# Mutations in a minibinder against a Paenibacillus hemerythrin-domain protein

The starting design is a 69-residue, three-helix minibinder that lies against a mostly helical surface of its target, the hemerythrin HHE cation binding domain-containing protein from Paenibacillus. All structures and binding effects described here come from computation, not measurement.

Target sequence: MERGKDRFLNAARPSDLVVMLERMRDEHLKMKQTIAELEAAVERADRMPDVLTVAHEMRRIKQPLIAYMNELERHATWEEKELQPLLDDYFFNKHAPKIKDSIWAMEKDHQLGTASLETFLQRLDEFGLRPHAAAVAEAVGCFMQGCGLLKKHFRLEEEVIMPLVEQMLNDSDADGHSKRK

Starting design: SDFLKNPSPELREEIVDWLKRLADIVKKYMKKDPGTGEEIKAIFERKFKQLSPYLTPEQVKEVEDYFNQ

Predicted structure:
């Protein structure tokens, strides 16, 4: 009874899977909105005419960005501890371990985005009162690269992981599916 | 409080798509297992209420029409 498909039918109810999809969607929507707000703030700061003002406004982004990165870490931890075991258990006897390993290795790549954002924070701490224009541009580059990598990470999860959870729901009933998206 | 603040048009479309996905799941289970269907319907109704303030009136109607077809 502890086989992946049998465990899905016996251990995880359809409404529990829907709550899991809801949590993924809610957290992704919120994190996408927050990173768009942070991008807009960095872009506004970068457009200031005076380098002292640019540096001052970018330092104001530090605490919101740290809070965002903490939320991102909590989201990733939930995925690793709750979502990944469920997918592993369900897809075990479908030879999906290789696909799963590839998918979760790509999910680990959110660390690349986080590393770029951490570099941005380090550059802010190194600015001093009058940072050189090249140092500001480099920091902005790190920030934008980090945001881009995180947006790609969310897209990959939504395009690959969420459909797997939806497949689990559909496998309890072979009525078909939407091919949209 | 606010779950979202001012979602982009793309984010609004993602919300519409998600609500339609939930509606499909509700309809499926209402036919096969009405008890489970009612549980999932409660999730859809709560989520739709939560997210509808971030949608245009046309998008709200689109989701309503989709659920009722």
């Amino acid at each position: 009874m502890e086989r992946g498909k049998d465990r899905f039918l016996n251990a995880a109810r359809p409404s529990d899977l829907v709550v899991m999809l809801e949590r993924m969607r809610d957290e992704h929507l919120k994190m996408k909105q927050t990173i768009a707000e942070l991008e807009a703030a960095v872009e506004r700061a970068d457009r200031m005419p005076d380098v002292l003002t640019v540096a001052h406004e970018m330092r104001r982004i530090k605490q919101p960005l740290i809070a965002y990165m903490n939320e991102l870490e909590r989201h990733a931890t939930w995925e690793e501890k709750e979502l990944q075991p469920l997918l592993d258990d369900y897809f075990f006897n479908k030879h999906a371990p290789k696909i799963k390993d590839s998918i979760w290795a790509m999910e680990k790549d959110h660390q690349l985005g986080t590393a770029s954002l951490e570099t941005f924070l380090q550059r802010l701490d190194e600015f001093g009162l009058r940072p050189h224009a090249a140092a500001v541009a480099e920091a902005v580059g790190c920030f934008m690269q980090g945001c881009g990598l995180l947006k790609k990470h969310f897209r990959l999860e939504e395009e690959v992981i969420m459909p797997l959870v939806e497949q689990m729901l559909n496998d309890s009933d072979a009525d078909g599916h939407s091919k949209r998206k | 409080s606010d779950f979202l603040k001012n979602p982009s048009p793309e984010l609004r479309e993602e919300i519409v798509d998600w609500l339609k996905r939930l509606a499909d799941i509700v309809k499926k289970y209402m036919k096969k297992d009405p008890g489970t269907g009612e549980e999932i319907k409660a999730i859809f109704e709560r989520k739709f209420k939560q997210l509808s303030p971030y949608l245009t009136p046309e998008q709200v109607k689109e989701v309503e029409d989709y659920f009722n077809q």

At one end of the interface, binder Phe3, Leu4, Leu11 and Ile15 gather around target Leu29. Along helix 1, binder Glu14 pairs with target Lys32, and binder Trp18 rests on target Leu21, Glu22 and Arg25. The far end of that helix reaches the target stretch from Leu169 to Asp173. Helix 2 covers target Pro14, Ser15 and Val18, and its Arg46 and Lys47 form salt bridges with target Glu22.

1. The first design changes binder Phe3 to Arg and Lys32 to His, and is less likely to bind than the start, by the model. In the opening loop, Phe3 lies against target Asp26 and Leu29, whereas arginine finds no lasting partner. At the end of helix 1, histidine still touches target Asp173 but lacks the lysine's salt bridge. Binder Tyr29 gains a hydrogen bond to the backbone of that aspartate, while binder Arg21 comes near the like charge of target Arg25. Either mutation could be responsible, and neither is kept.

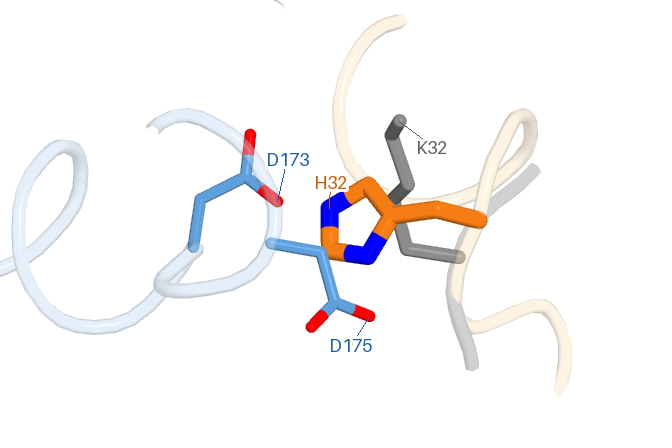
Binder Lys32 to His near target Asp173 and Asp175, with the old side chain in gray, the new one in orange and target residues in blue. Here and below, any dashes link polar atoms that lie close in one sampled model; the description keeps to bonds found in a majority of the models.

2. Changing Phe3 to Lys alone in the starting design is expected to hurt. The contacts with target Asp26 and Leu29 again disappear, and binder Arg21 again approaches target Arg25. Although an aspartate is nearby, neither lysine nor arginine pairs with it, which suggests that this spot suits a nonpolar ring better than a flexible, charged side chain.

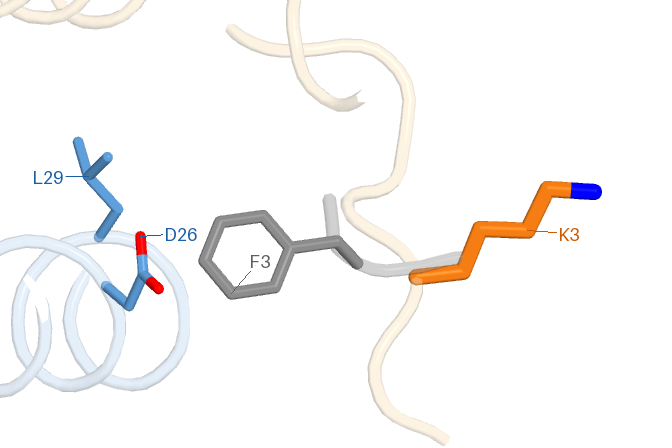
Binder Phe3 to Lys, with target Asp26 and Leu29.

3. With Asp17 to Trp, in helix 1, the model makes binding far less likely than for the start. The aspartate has no regular contact with the target, and the tryptophan gains one against target Arg25. However, binder Phe3 leaves target Leu29, and binder Tyr29 loses its hydrogen bond to target Ser172. Losses at opposite ends of the interface suggest that the bulky ring shifts how the whole binder sits.

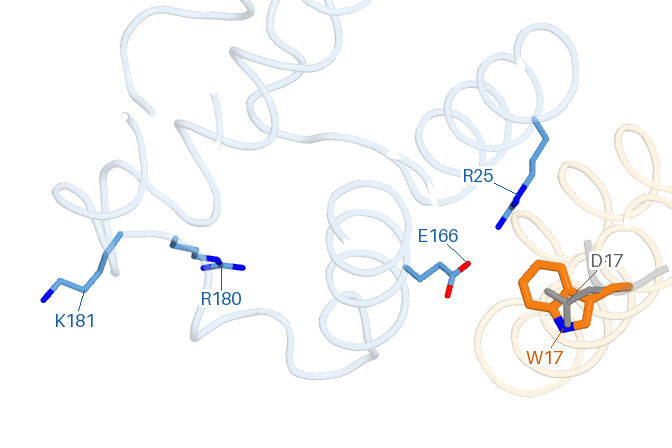
Binder Asp17 to Trp, with target Arg25, Glu166, Arg180 and Lys181.

4. Two helix 1 mutations, Leu11 to Phe and Lys32 to His, are together expected to hurt. Leu11 touches target Leu29, Lys32 and Gln33, but the phenylalanine misses Leu29. The histidine this time loses hold of target Asp173 altogether, and binder Phe3 parts from target Asp26. Both ends of the helix give up contacts, so the cost cannot be assigned to either mutation.

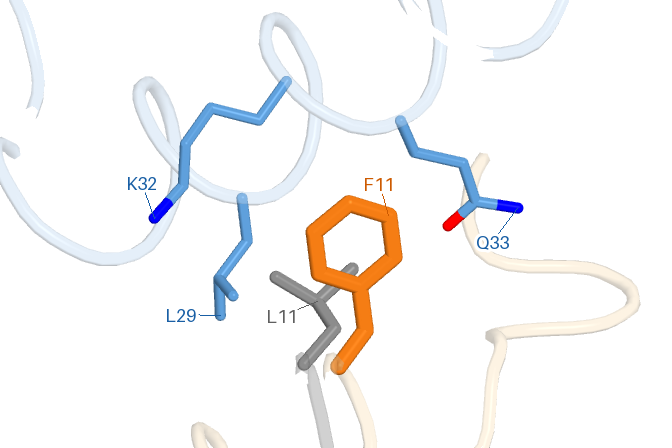
Binder Leu11 to Phe, with target Leu29, Lys32 and Gln33.

5. Combining Phe3 to Leu with Tyr29 to Phe is expected to hurt greatly, and the start remains the best design so far. The smaller leucine only grazes target Lys30 and Gln33, leaving the ring's place on Asp26 and Leu29. In helix 1, Phe29 keeps target Pro14 and adds Leu169 and Asp173, but has no hydroxyl to bond with target Ser172. A new salt bridge from binder Glu39 to target Arg13 does not compensate. Nonpolar character alone may be insufficient at position 3, though the missing hydroxyl could also matter.

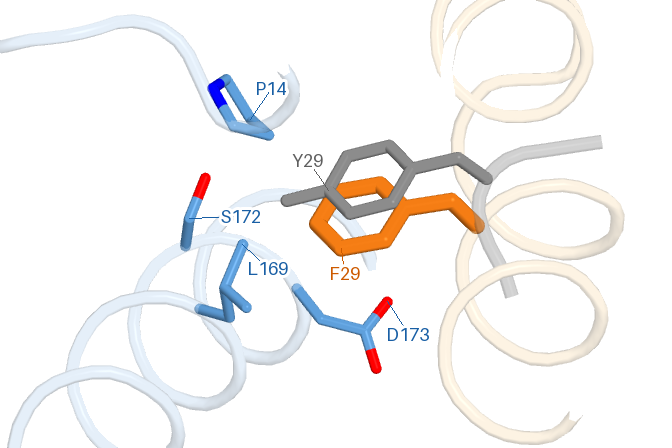
Binder Tyr29 to Phe, with target Pro14, Leu169, Ser172 and Asp173.

6. Pro9 to Glu and Leu11 to Gln, both early in helix 1, give a design that is more likely to bind than the start, by the model. Neither residue at position 9 engages the target. At position 11, the leucine's nonpolar contacts give way to a hydrogen bond with target Gln33. Nearby, binder Lys5 gains a hydrogen bond from its backbone to target Gln33 and a salt bridge with target Glu37, and binder Glu14 settles against target Leu29. A neutral amide may suit this polar edge and let the loop sit closer, but the mutations are not tested separately. Both are carried forward.

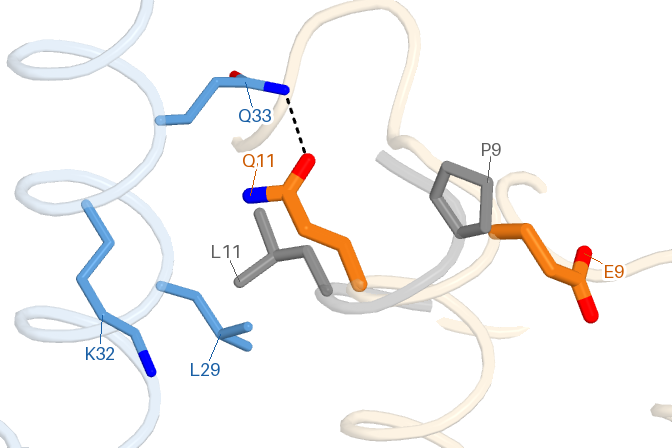
Binder Leu11 to Gln and Pro9 to Glu, with target Leu29, Lys32 and Gln33.

7. Made on design 6, Gln11 to Lys is expected to hurt severely. The hydrogen bond to target Gln33 is gone, and the new positive charge sits close to target Lys32. Binder Lys5 loses its links to target Gln33 and Glu37, and binder Phe3 loses target Asp26. Repulsion between the introduced lysine and the target's lysine plausibly unsettles the adjoining loop.

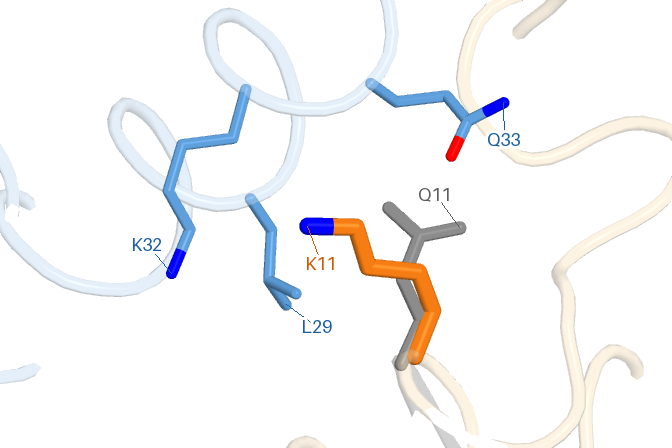
Binder Gln11 to Lys, with target Leu29, Lys32 and Gln33.

8. Pro57 to Glu, in helix 3, leaves predicted binding about where it is in design 6. Neither side chain has a stable contact with the target. The salt bridge that binder Glu39 makes with target Arg13 in design 6 is lost at no evident cost, and the mutation is not kept.

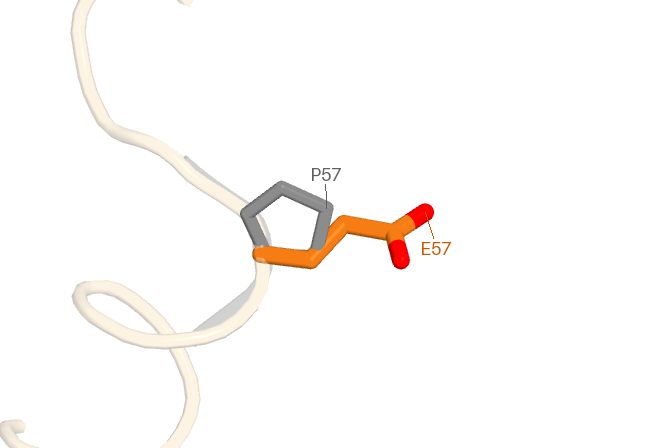
Binder Pro57 to Glu, with no target residue near enough to draw.

9. A design pairing Pro53 to Lys with Pro57 to Glu is about as likely to bind as design 6, by the model. Position 53, in helix 2, also lies off the interface, and neither new charge finds a partner on the target. Design 6 remains the best design so far.

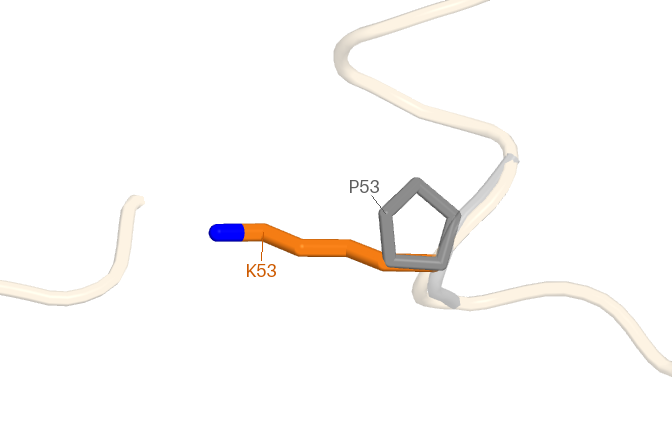
Binder Pro53 to Lys, with no target residue in drawing range.

10. Midway along helix 1, Arg21 to Gln is expected to help. In design 6, the arginine forms a salt bridge with target Glu166 but also lies near the positive charge of target Arg25. Glutamine hydrogen bonds to both and rests against Glu166. Its uncharged amide can both donate and accept hydrogen bonds, which probably lets it serve these oppositely charged neighbours without repelling either. The mutation is kept, making this the best design so far.

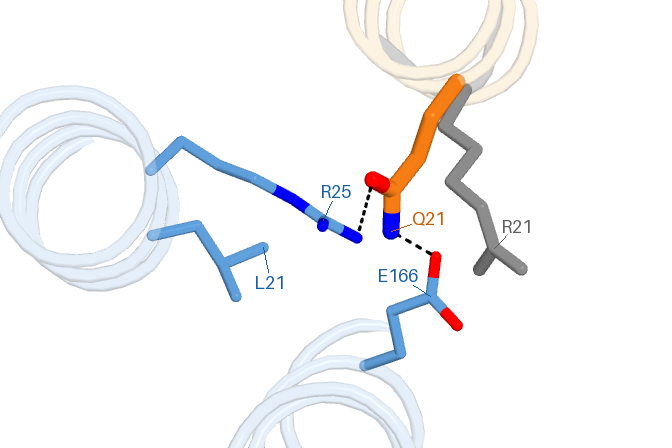
Binder Arg21 to Gln, with target Leu21, Arg25 and Glu166.

11. Adding Pro53 to Lys to design 10 is expected to make little difference. Lysine adds a charge and frees the backbone from the proline ring, but neither residue holds a contact with the target. The proline stays.

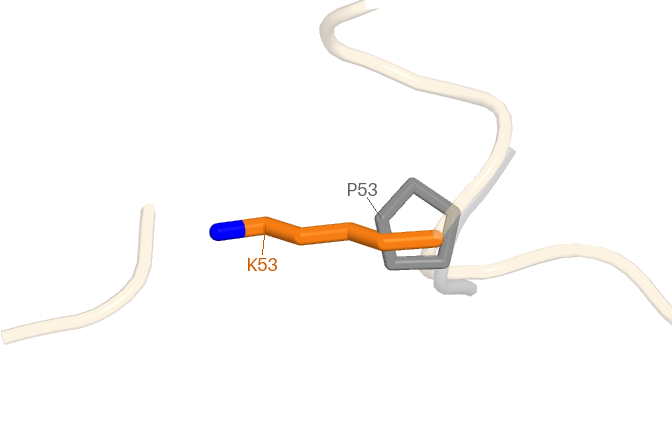
Binder Pro53 to Lys, with the target too distant to appear.

12. Pro57 to Glu, now made on design 10, is expected neither to help nor to hurt. As before, this helix 3 position takes no regular part in the interface with either side chain, and the mutation is dropped.

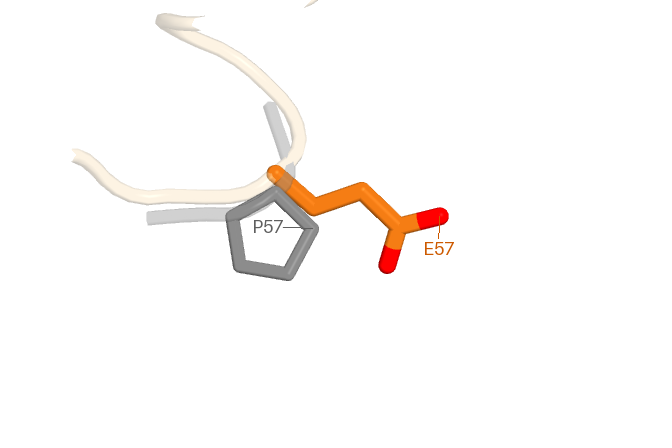
Binder Pro57 to Glu, with no target residue close enough to show.

13. Changing Gln21 to His makes the binder much less likely to bind than design 10, by the model. Histidine keeps the hydrogen bond and close contact with target Glu166 but loses the bond to target Arg25. Elsewhere, binder Leu4 comes off target Gln33, and binder Glu14 is no longer near the like charge of target Glu158. The rigid ring may be unable to reach both partners of the glutamine. Since arginine also bonds only to Glu166, engaging target Arg25 as well appears to be what distinguishes the amide.

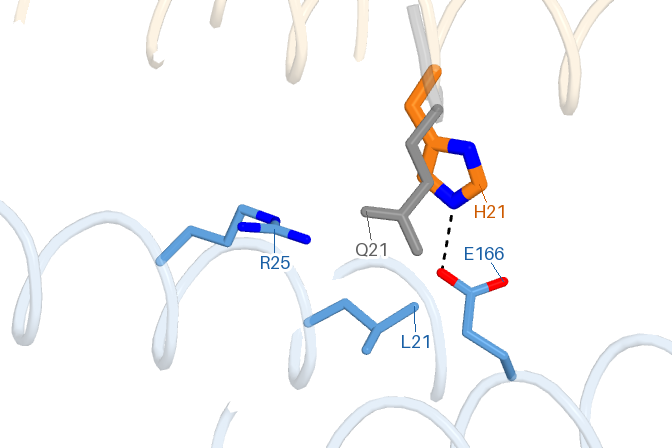
Binder Gln21 to His, with target Leu21, Arg25 and Glu166.

14. Predicted binding is essentially unchanged from design 10 by Phe48 to Tyr, in helix 2. Although the adjacent binder Lys47 pairs with the target, neither ring at position 48 makes lasting contact, so the added hydroxyl gains no partner there. Phenylalanine is retained.

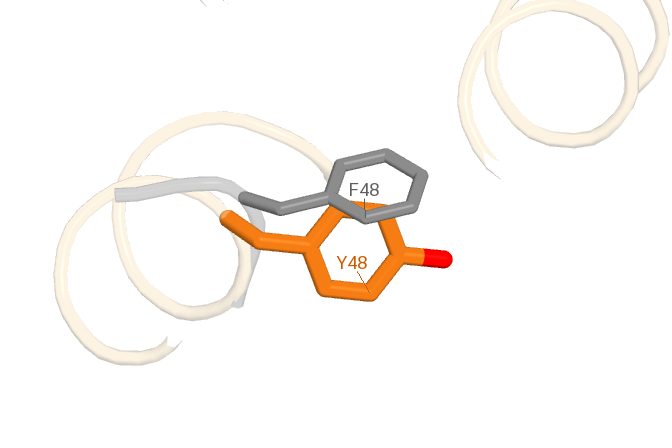
Binder Phe48 to Tyr, with no target residue near enough to appear.

15. Met30 to Arg in helix 1, together with Lys41 to Leu in helix 2, is expected to hurt relative to design 10. Neither position engages the target before or after, so the contacts do not explain the result. An effect on the binder's own fold is possible, and both mutations are discarded.

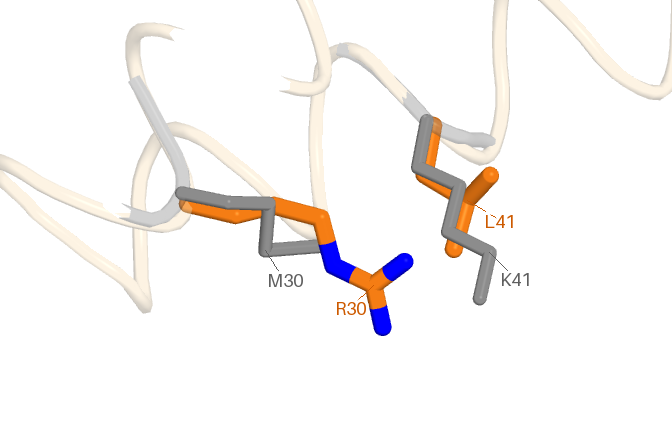
Binder Met30 to Arg and Lys41 to Leu, with no target residue in drawing range.

16. With Pro53 to Lys and Glu58 to Asp, the model finds binding about as likely as for design 10. The second mutation shortens an acidic side chain in helix 3 while preserving its charge. Both positions remain outside the interface, and neither mutation is adopted.

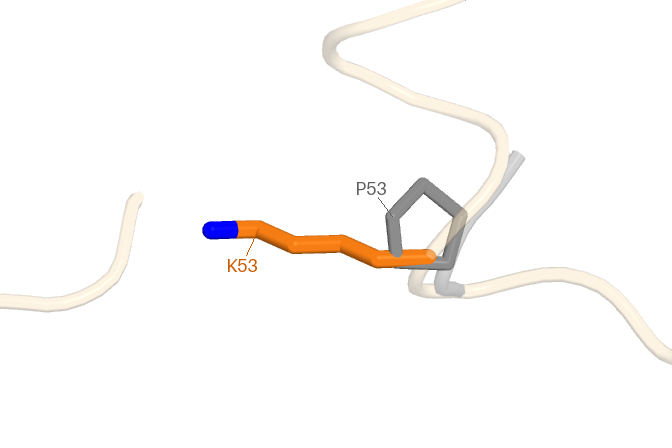
Binder Pro53 to Lys, with no target residue close enough to draw.

17. Ile43 to Phe, in helix 2, is expected to hurt greatly compared with design 10. Isoleucine sits against target Val18. With phenylalanine, the binder cannot be placed reliably on the target, so its new contacts are unknown. The ring may be too large for the space between the helices, though the uncertain structure cannot confirm this.

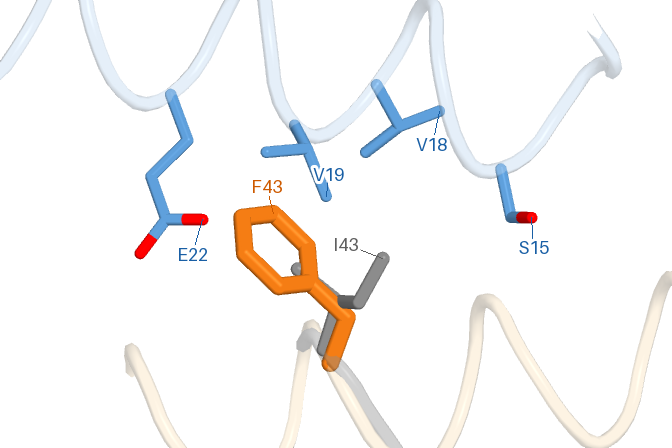
Binder Ile43 to Phe, laid onto the earlier design's pose, with target Ser15, Val18, Val19 and Glu22.

Design 10 is the best overall, carrying Pro9 to Glu, Leu11 to Gln and Arg21 to Gln. It is more likely to bind than the start, by the model, and its interface is predicted with confidence. In this complex, binder Gln11 hydrogen bonds to the backbone of target Leu29, while the backbone of binder Lys5 holds target Gln33.

Final design: SDFLKNPSEEQREEIVDWLKQLADIVKKYMKKDPGTGEEIKAIFERKFKQLSPYLTPEQVKEVEDYFNQ

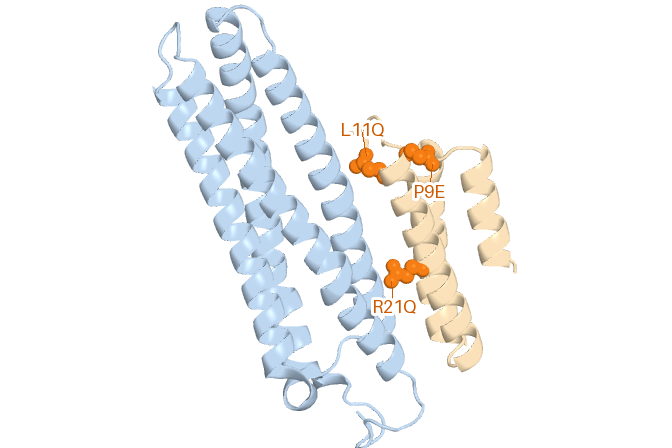
The whole final complex, with the target in pale blue, the binder in pale orange and side chains that differ from the start as orange spheres.

The predictions favor a binder that covers the target's nonpolar patches with closely fitted side chains. Binder Phe3, Leu4 and Ile15 surround target Leu29, binder Trp18 lies over target Leu21, binder Tyr29 and Thr36 cover target Pro14, and binder Ile40 and Ile43 meet target Val18. Complementary charges flank these patches: binder Glu14 and Glu39 face target Lys32 and Arg13, binder Lys32 faces target Asp173, and binder Arg46 and Lys47 face the acidic patch of target Glu22 and Asp26. Many of these positions are never varied, so their support comes from the modelled structure alone.

A neutral amide is favored at binder position 21, between target Arg25 and Glu166, and also at position 11, where the gain comes jointly with Glu9. The predictions disfavor a positive charge at binder positions 3, 11 or 21, histidine at 21, and large rings at 17 or 43. Designs that give up binder Tyr29 or Lys32 also fare worse, though always alongside another mutation. The mutations tried at positions 48, 53, 57 and 58, away from the interface, offer no predicted gain.